Client: My target is a co-chaperone DjlA N-terminal domain-containing protein from Alphaproteobacteria: MPHHQKALSAKETCTLELRFTVWQFVRLMVHLEDSGSLAPPQADLLKVWGDIWQPLDAELAQLSEQDMDAYSDMMMDQDVVIEDATPAQAQAAHKSIVEIMAIMDKAIEAGGEPDHVQDLKFERRELRQLSRKLAYMD

The starting minibinder is: MEERRERRARVLYRMMARFLKYLRNGDVSDEKIDFFLSLFSTFYYEYGDDEIEEVFREFVEAVREAKRRRREEE

Predicted starting complex, target first:
Amino acid sequence: MPHHQKALSAKETCTLELRFTVWQFVRLMVHLEDSGSLAPPQADLLKVWGDIWQPLDAELAQLSEQDMDAYSDMMMDQDVVIEDATPAQAQAAHKSIVEIMAIMDKAIEAGGEPDHVQDLKFERRELRQLSRKLAYMD
Amino acid sequence: MEERRERRARVLYRMMARFLKYLRNGDVSDEKIDFFLSLFSTFYYEYGDDEIEEVFREFVEAVREAKRRRREEE
């Protein structure tokens, strides 16, 4: 059972633990930052999770300049855990992951170098697994 | 919008250059090579234009050659 503290209202008593690899969280937050068209819950997600994202982004930027080995270790092997997500936040994250998958589908259809397309397909499969987890967090 | 995209494209290009240096100077596992290919492939699509596409293709070929040389040295 995940450990969390609940917000106090009738509708907000249900909170969730969401777990992303650092790489997945980076994908999500960069998408939210760079999207030109966010639904209000997605814009709120960017704001609320910004307290986690901003220091992480700064640390990753530092590592990418100083220690690529440590950078990749963090991205691949560490997680971001949101201990008190609301169902609305999970839904906004799900919508965002679906949007990322749609972008990747267009890139895969465009084709190109086989190894590049294979990497996109692998990452799309990983995001589908994440999307399924987010969709079932009721 | 265009300013943010250009900034991310420049960051992406610098990271590709740093990774090539990391690859040449280090004992980089195949898993880490594959991770960086995935990262650059993922973001190249969102931030690529004709210039970034050309650089990315050259980057992919350099990584393939580095992996090929490592296998031959074994």

How does it sit?

Consultant: Every structure and binding effect here is inferred by computation, not observed. The binder's second helix lays F35, F36, L39 and F43 across a target patch that includes W23, M68, Y71 and M75. Its first helix reaches target E33, D34 and the stretch from S64 to D69, while its third meets target E113 and H116. At each step, the best design so far is the template.

Client: Say we engineer F to H at position 36 and L to F at position 37 into the binder. Gain, loss or no real change?

Consultant: A large predicted loss, with no reliable binding arrangement. Binder F36 rests against target M68, Y71 and S72, while L37 only grazes target D119. Polar histidine may suit that patch poorly, but either mutation could be responsible.

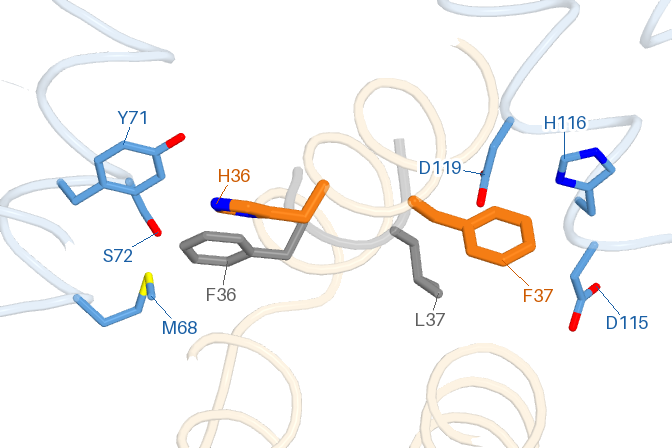
F to H at position 36 and L to F at position 37 near target M68, Y71 and D119, with old side chains gray, new ones orange and target residues blue. Only one of the repeated predictions is pictured each time, with dashes for its possible hydrogen bonds; a bond that most other predictions lack is treated as absent in the text.

Client: Is a variant with L to K at position 39, T to V at 42, Y to A at 45 and R to K at 64 worth synthesizing?

Consultant: No, it is predicted to bind far worse, without a settled position. Binder L39 lies against target W23 and Y71, so a charge there is a plausible culprit, though the mutations aren't separated.

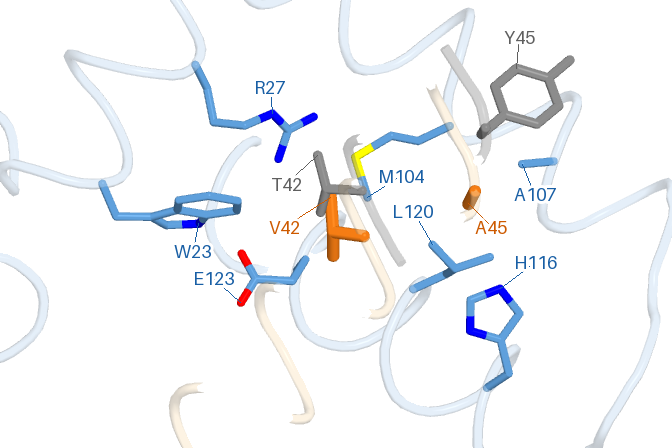
T to V at position 42 and Y to A at position 45, near target W23, R27 and A107.

Client: Is the binder improved by R to M at position 18, F to M at 19, F to L at 35 and E to L at 46?

Consultant: It appears not; predicted binding worsens sharply and the placement becomes uncertain. Binder F35 spans target W23, S72, M75 and M76, which leucine may cover less well. Binder R18 also touches the target, so blame is unclear.

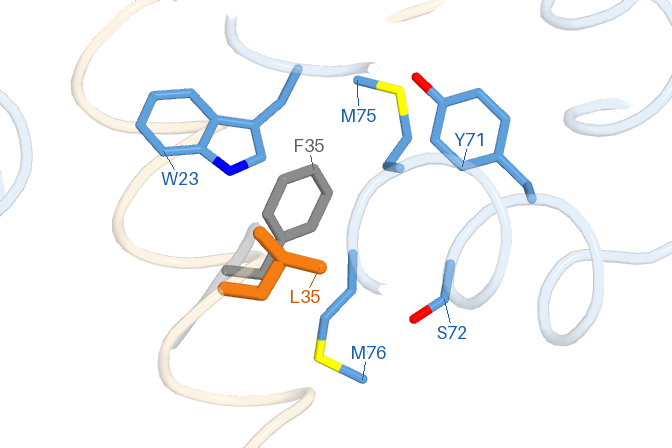
F to L at position 35, near target W23, M75 and M76.

Client: Say we make only R to Y at position 18. Gain or loss?

Consultant: A large predicted loss, with no dependable fit. Binder R18 lies along target S64, E65 and M68. A rigid, bulky ring may sit badly at this partly polar edge.

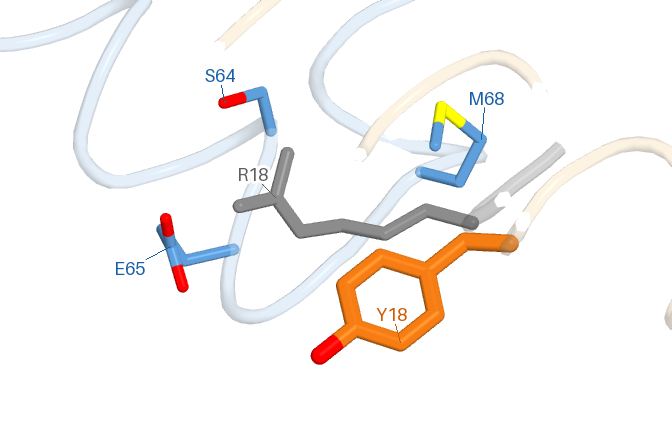
R to Y at position 18, near target S64, E65 and M68.

Client: Are M to W at position 15 and Y to M at 22 worth making together?

Consultant: No, binding is expected to be far worse, and no convincing complex emerges. Tryptophan may crowd target S64 and Y71, where binder M15 sits, and methionine cannot keep binder Y22's hydrogen bond to target D69.

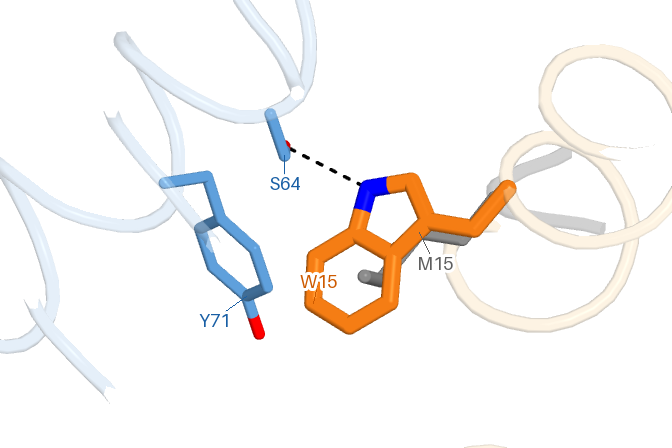
M to W at position 15, near target S64 and Y71.

Client: Does S to P at position 38 improve the binder?

Consultant: It appears not; predicted binding collapses, with no trustworthy placement. Binder S38 hydrogen-bonds to target E123. Proline removes that hydroxyl and probably distorts the second helix.

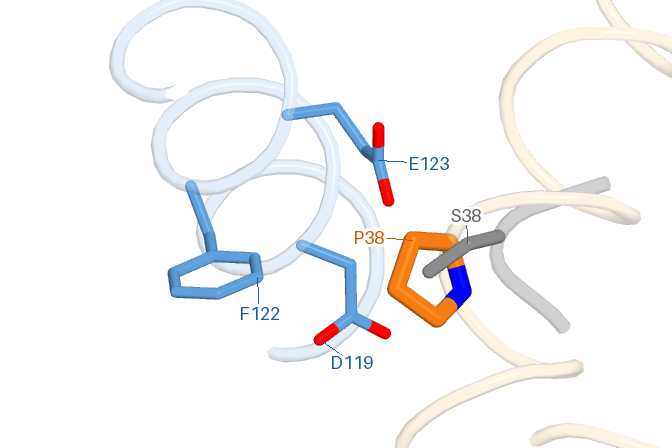
S to P at position 38, near target D119, F122 and E123.

Client: Say we introduce F to L at position 36 and F to E at 43. What happens?

Consultant: A large predicted loss, leaving the docking unresolved. Binder F43 touches target W23 and V30, unwelcoming neighbours for a charge. Losing the ring at binder 36 may also hurt.

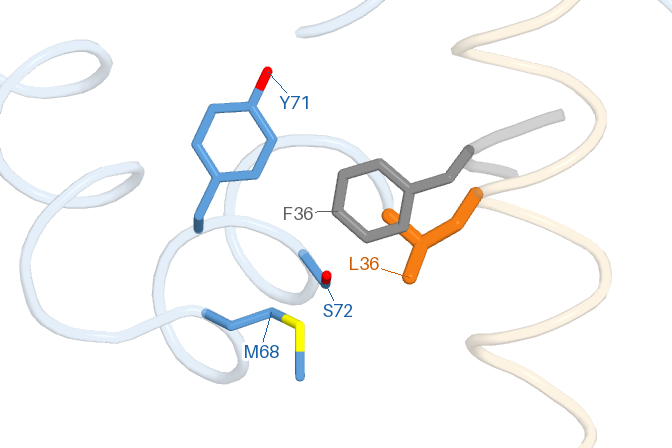
F to L at position 36, near target M68, Y71 and S72.

Client: Is L to N at position 39 with F to L at 43 worth synthesizing?

Consultant: No, it is predicted to bind far worse, with no clear fit. Both binder residues touch target W23, and together the mutations probably strip away too much hydrophobic cover.

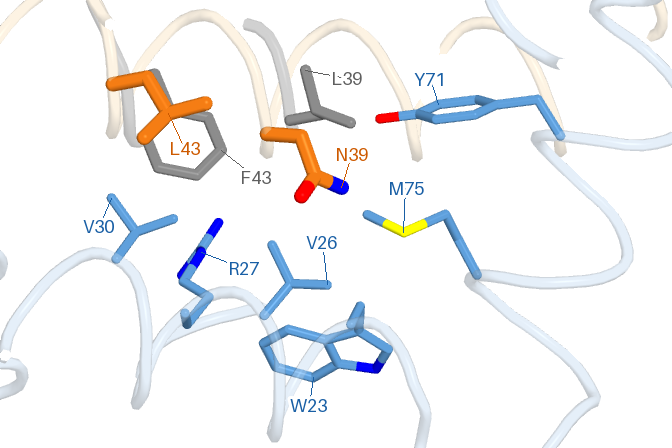
L to N at position 39 and F to L at position 43, near target W23, V30 and Y71.

Client: Is the binder improved by M to F at position 15, E to Q at 31, F to L at 36 and S to H at 38?

Consultant: It appears not; modelled binding is far worse and the arrangement uncertain. Binder M15 and F36 both touch target Y71, so reshaping them may spoil that fit, but no mutation is isolated.

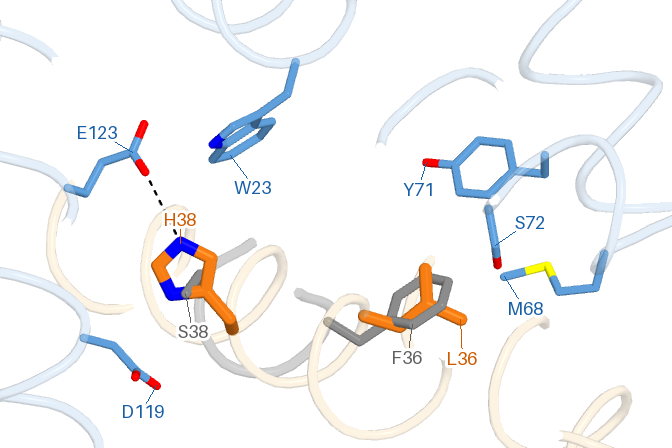
F to L at position 36 and S to H at position 38, near target M68, Y71 and E123.

Client: Say we engineer L to V at position 39. Gain or loss?

Consultant: A predicted loss. Valine keeps target W23 but loses Y71, suggesting it is too short to bridge them. Binder Y45 also slips off target I103.

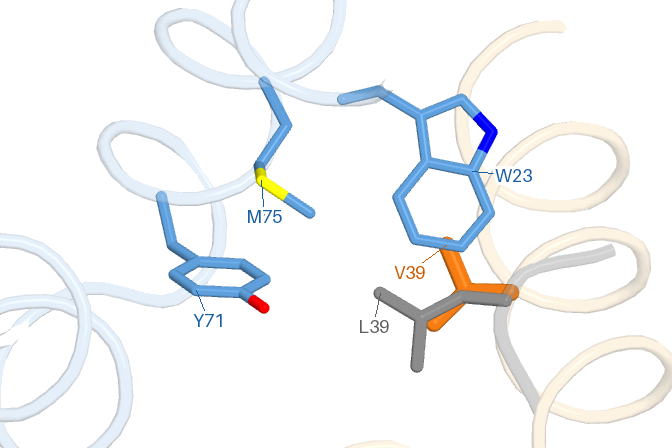
L to V at position 39, near target W23, Y71 and M75.

Client: Is Y to S at position 22 with F to L at 56 worth making?

Consultant: No, it is predicted to bind worse. Binder 22 gives up target M68 and its hydrogen bond to D69, and binder 56 leaves target H116. A new salt bridge from binder R14 to target E65 apparently cannot compensate.

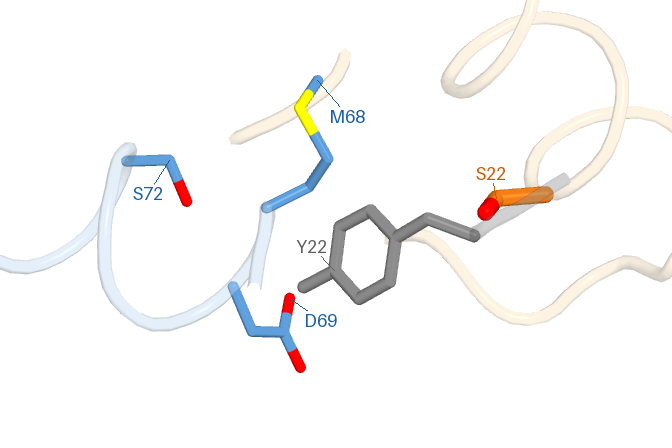
Y to S at position 22, near target M68, D69 and S72.

Client: Do K to R at position 32 and F to A at 36 improve it?

Consultant: It appears not; predicted binding falls steeply, without a reliable complex. Arginine keeps the charge that binder K32 offers target D69 and D73, so the gap alanine would leave by target M68 and Y71 is the likelier cause.

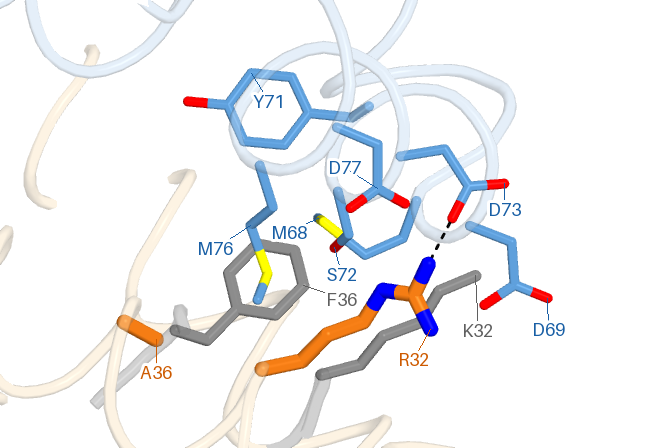
K to R at position 32 and F to A at position 36, near target M68, D69, Y71 and D73.

Client: Say we introduce E to R at position 31 and S to R at 38. Gain or loss?

Consultant: A predicted gain, and this replaces the starting design as the template. Where glutamate merely brushed target M76, binder R31 leans on it and forms a salt bridge with D77. Binder R38 trades serine's hydrogen bond to target E123 for a salt bridge and lies along D119 and F122. Both bring positive charge to an acidic surface.

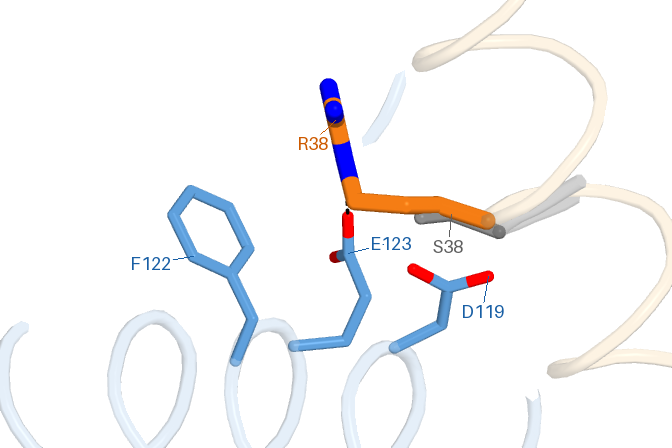
S to R at position 38, near target D119, F122 and E123.

Client: Is R to N at position 18 with F to I at 19 worth synthesizing?

Consultant: Probably not; predicted binding looks unchanged, so the template stays. Binder 18 swaps contact with target E65 for a hydrogen bond to the S64 backbone, while binder 19 still touches target M68. Small gains and losses elsewhere may cancel.

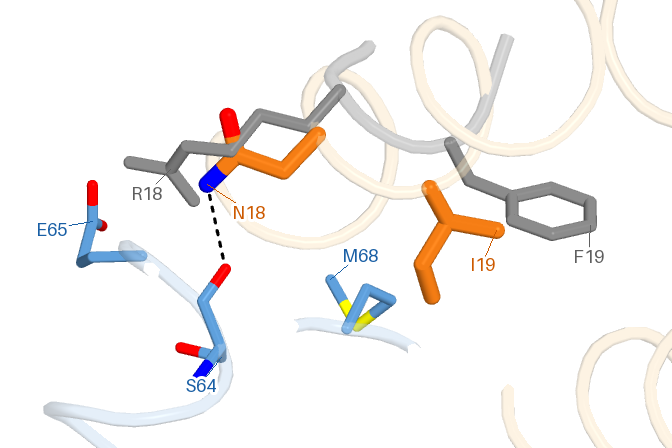
R to N at position 18 and F to I at position 19, near target S64, E65 and M68.

Client: Is the binder improved by T to V at position 42 and Y to A at 45?

Consultant: It appears so in the predictions, and both join the template. Binder V42 keeps target W23 and R27 and adds E123; replacing a hydroxyl with a methyl may suit the tryptophan. Binder A45 keeps target L120 but gives up A107, H116 and a hydrogen bond to the G111 backbone, so contacts don't fully explain the gain. This pair also appeared with lysine at binder 39, which strengthens the suspicion against that lysine.

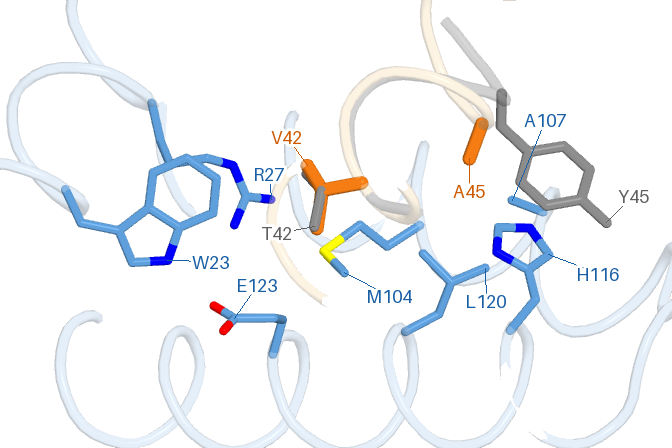
T to V at position 42 and Y to A at position 45, near target W23, R27, L120 and E123.

Client: Say we engineer R to N at position 18, L to M at 39, V to R at 60 and R to K at 64. Gain or loss?

Consultant: A predicted gain, and all are carried forward. Binder R60 reaches target D115 and H116 and forms a salt bridge with D119, where valine made no lasting contact. Binder M39 still bridges target W23 and Y71, and binder N18 hydrogen-bonds to target E65 and the S64 backbone. Binder K64 keeps the salt bridge to target D115 but loses E113. No mutation can take the credit alone.

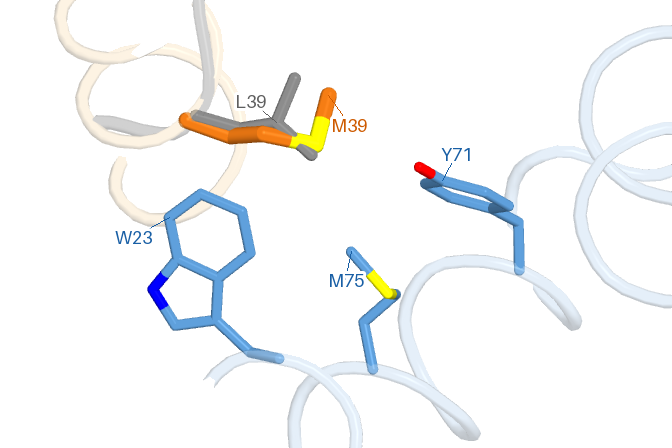
L to M at position 39, near target W23, Y71 and M75.

Client: Is R back to E at position 31 worth making?

Consultant: Probably not; predicted binding looks unchanged, and the template keeps arginine. Glutamate retains target M76 but loses the D77 salt bridge. That bridge seems dispensable, which suggests binder R38 drove the earlier gain.

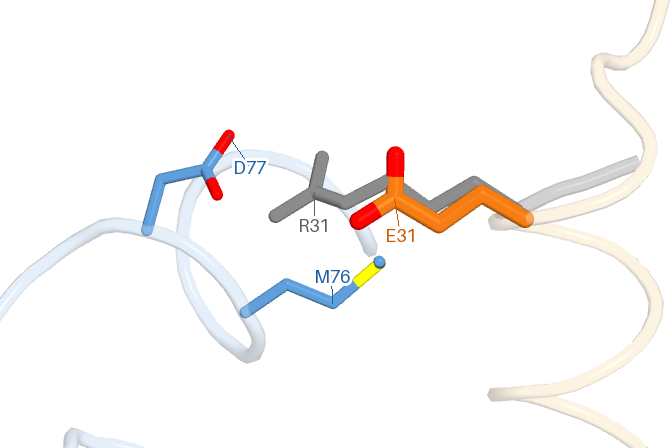
R to E at position 31, near target M76 and D77.

Client: Is the binder improved by F to Y at position 56?

Consultant: It appears so; predicted binding strengthens, and this becomes the template. The ring stays against target H116, and the added hydroxyl allows a hydrogen bond to it. Binder S41 shifts from target H116 to L120, and binder R60 gains a salt bridge to target D115.

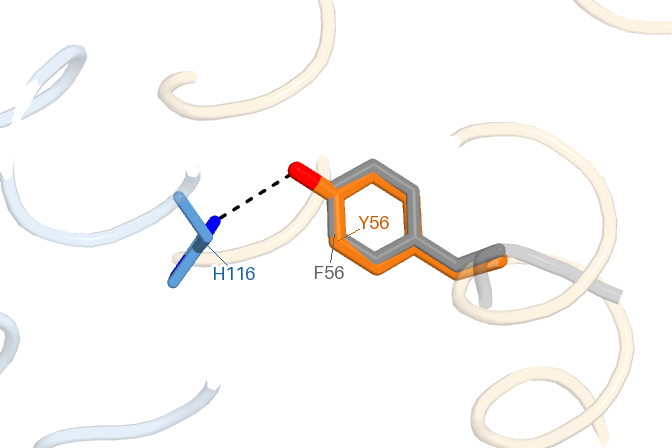
F to Y at position 56, near target H116.

Client: Which design is best overall?

Consultant: That one, with a confidently modelled interface and far better predicted binding than the start: MEERRERRARVLYRMMANFLKYLRNGDVSDRKIDFFLRMFSVFYAEYGDDEIEEVYREFREAVKEAKRRRREEE

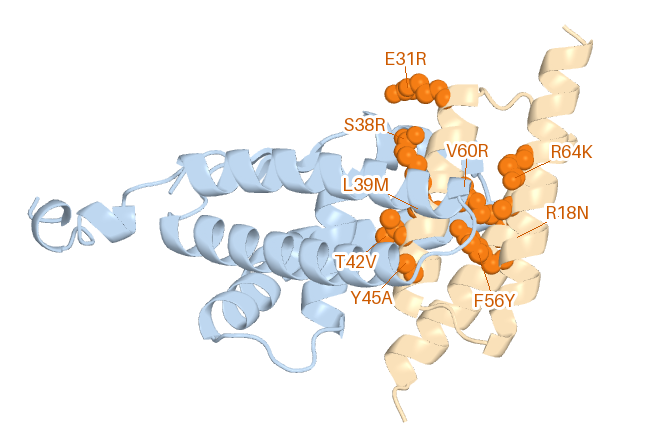
The whole final complex, with the target pale blue, the binder pale orange and side chains that differ from the start as orange spheres.

Client: So what does this target want from a binder?

Consultant: The predictions favor a hydrophobic centre over target W23, M68, Y71 and M75. That means phenylalanines at binder 35, 36 and 43, though these were changed only alongside other mutations, and a long nonpolar side chain at 39. Binder M15 and Y22 flank this centre, and valine at 42 with alanine at 45 fits well.

Around it, they favor positive charge facing the target's acids: binder K32 toward target D69 and D73, binder R38 toward target E123, and binder R60 and K64 toward target D115 and D119. Tyrosine at binder 56 suits target H116, position 18 accepts arginine or asparagine, and charge at 31 matters little.

They argue against charged, polar or shortened side chains in the centre, tyrosine at binder 18, and proline within the second helix.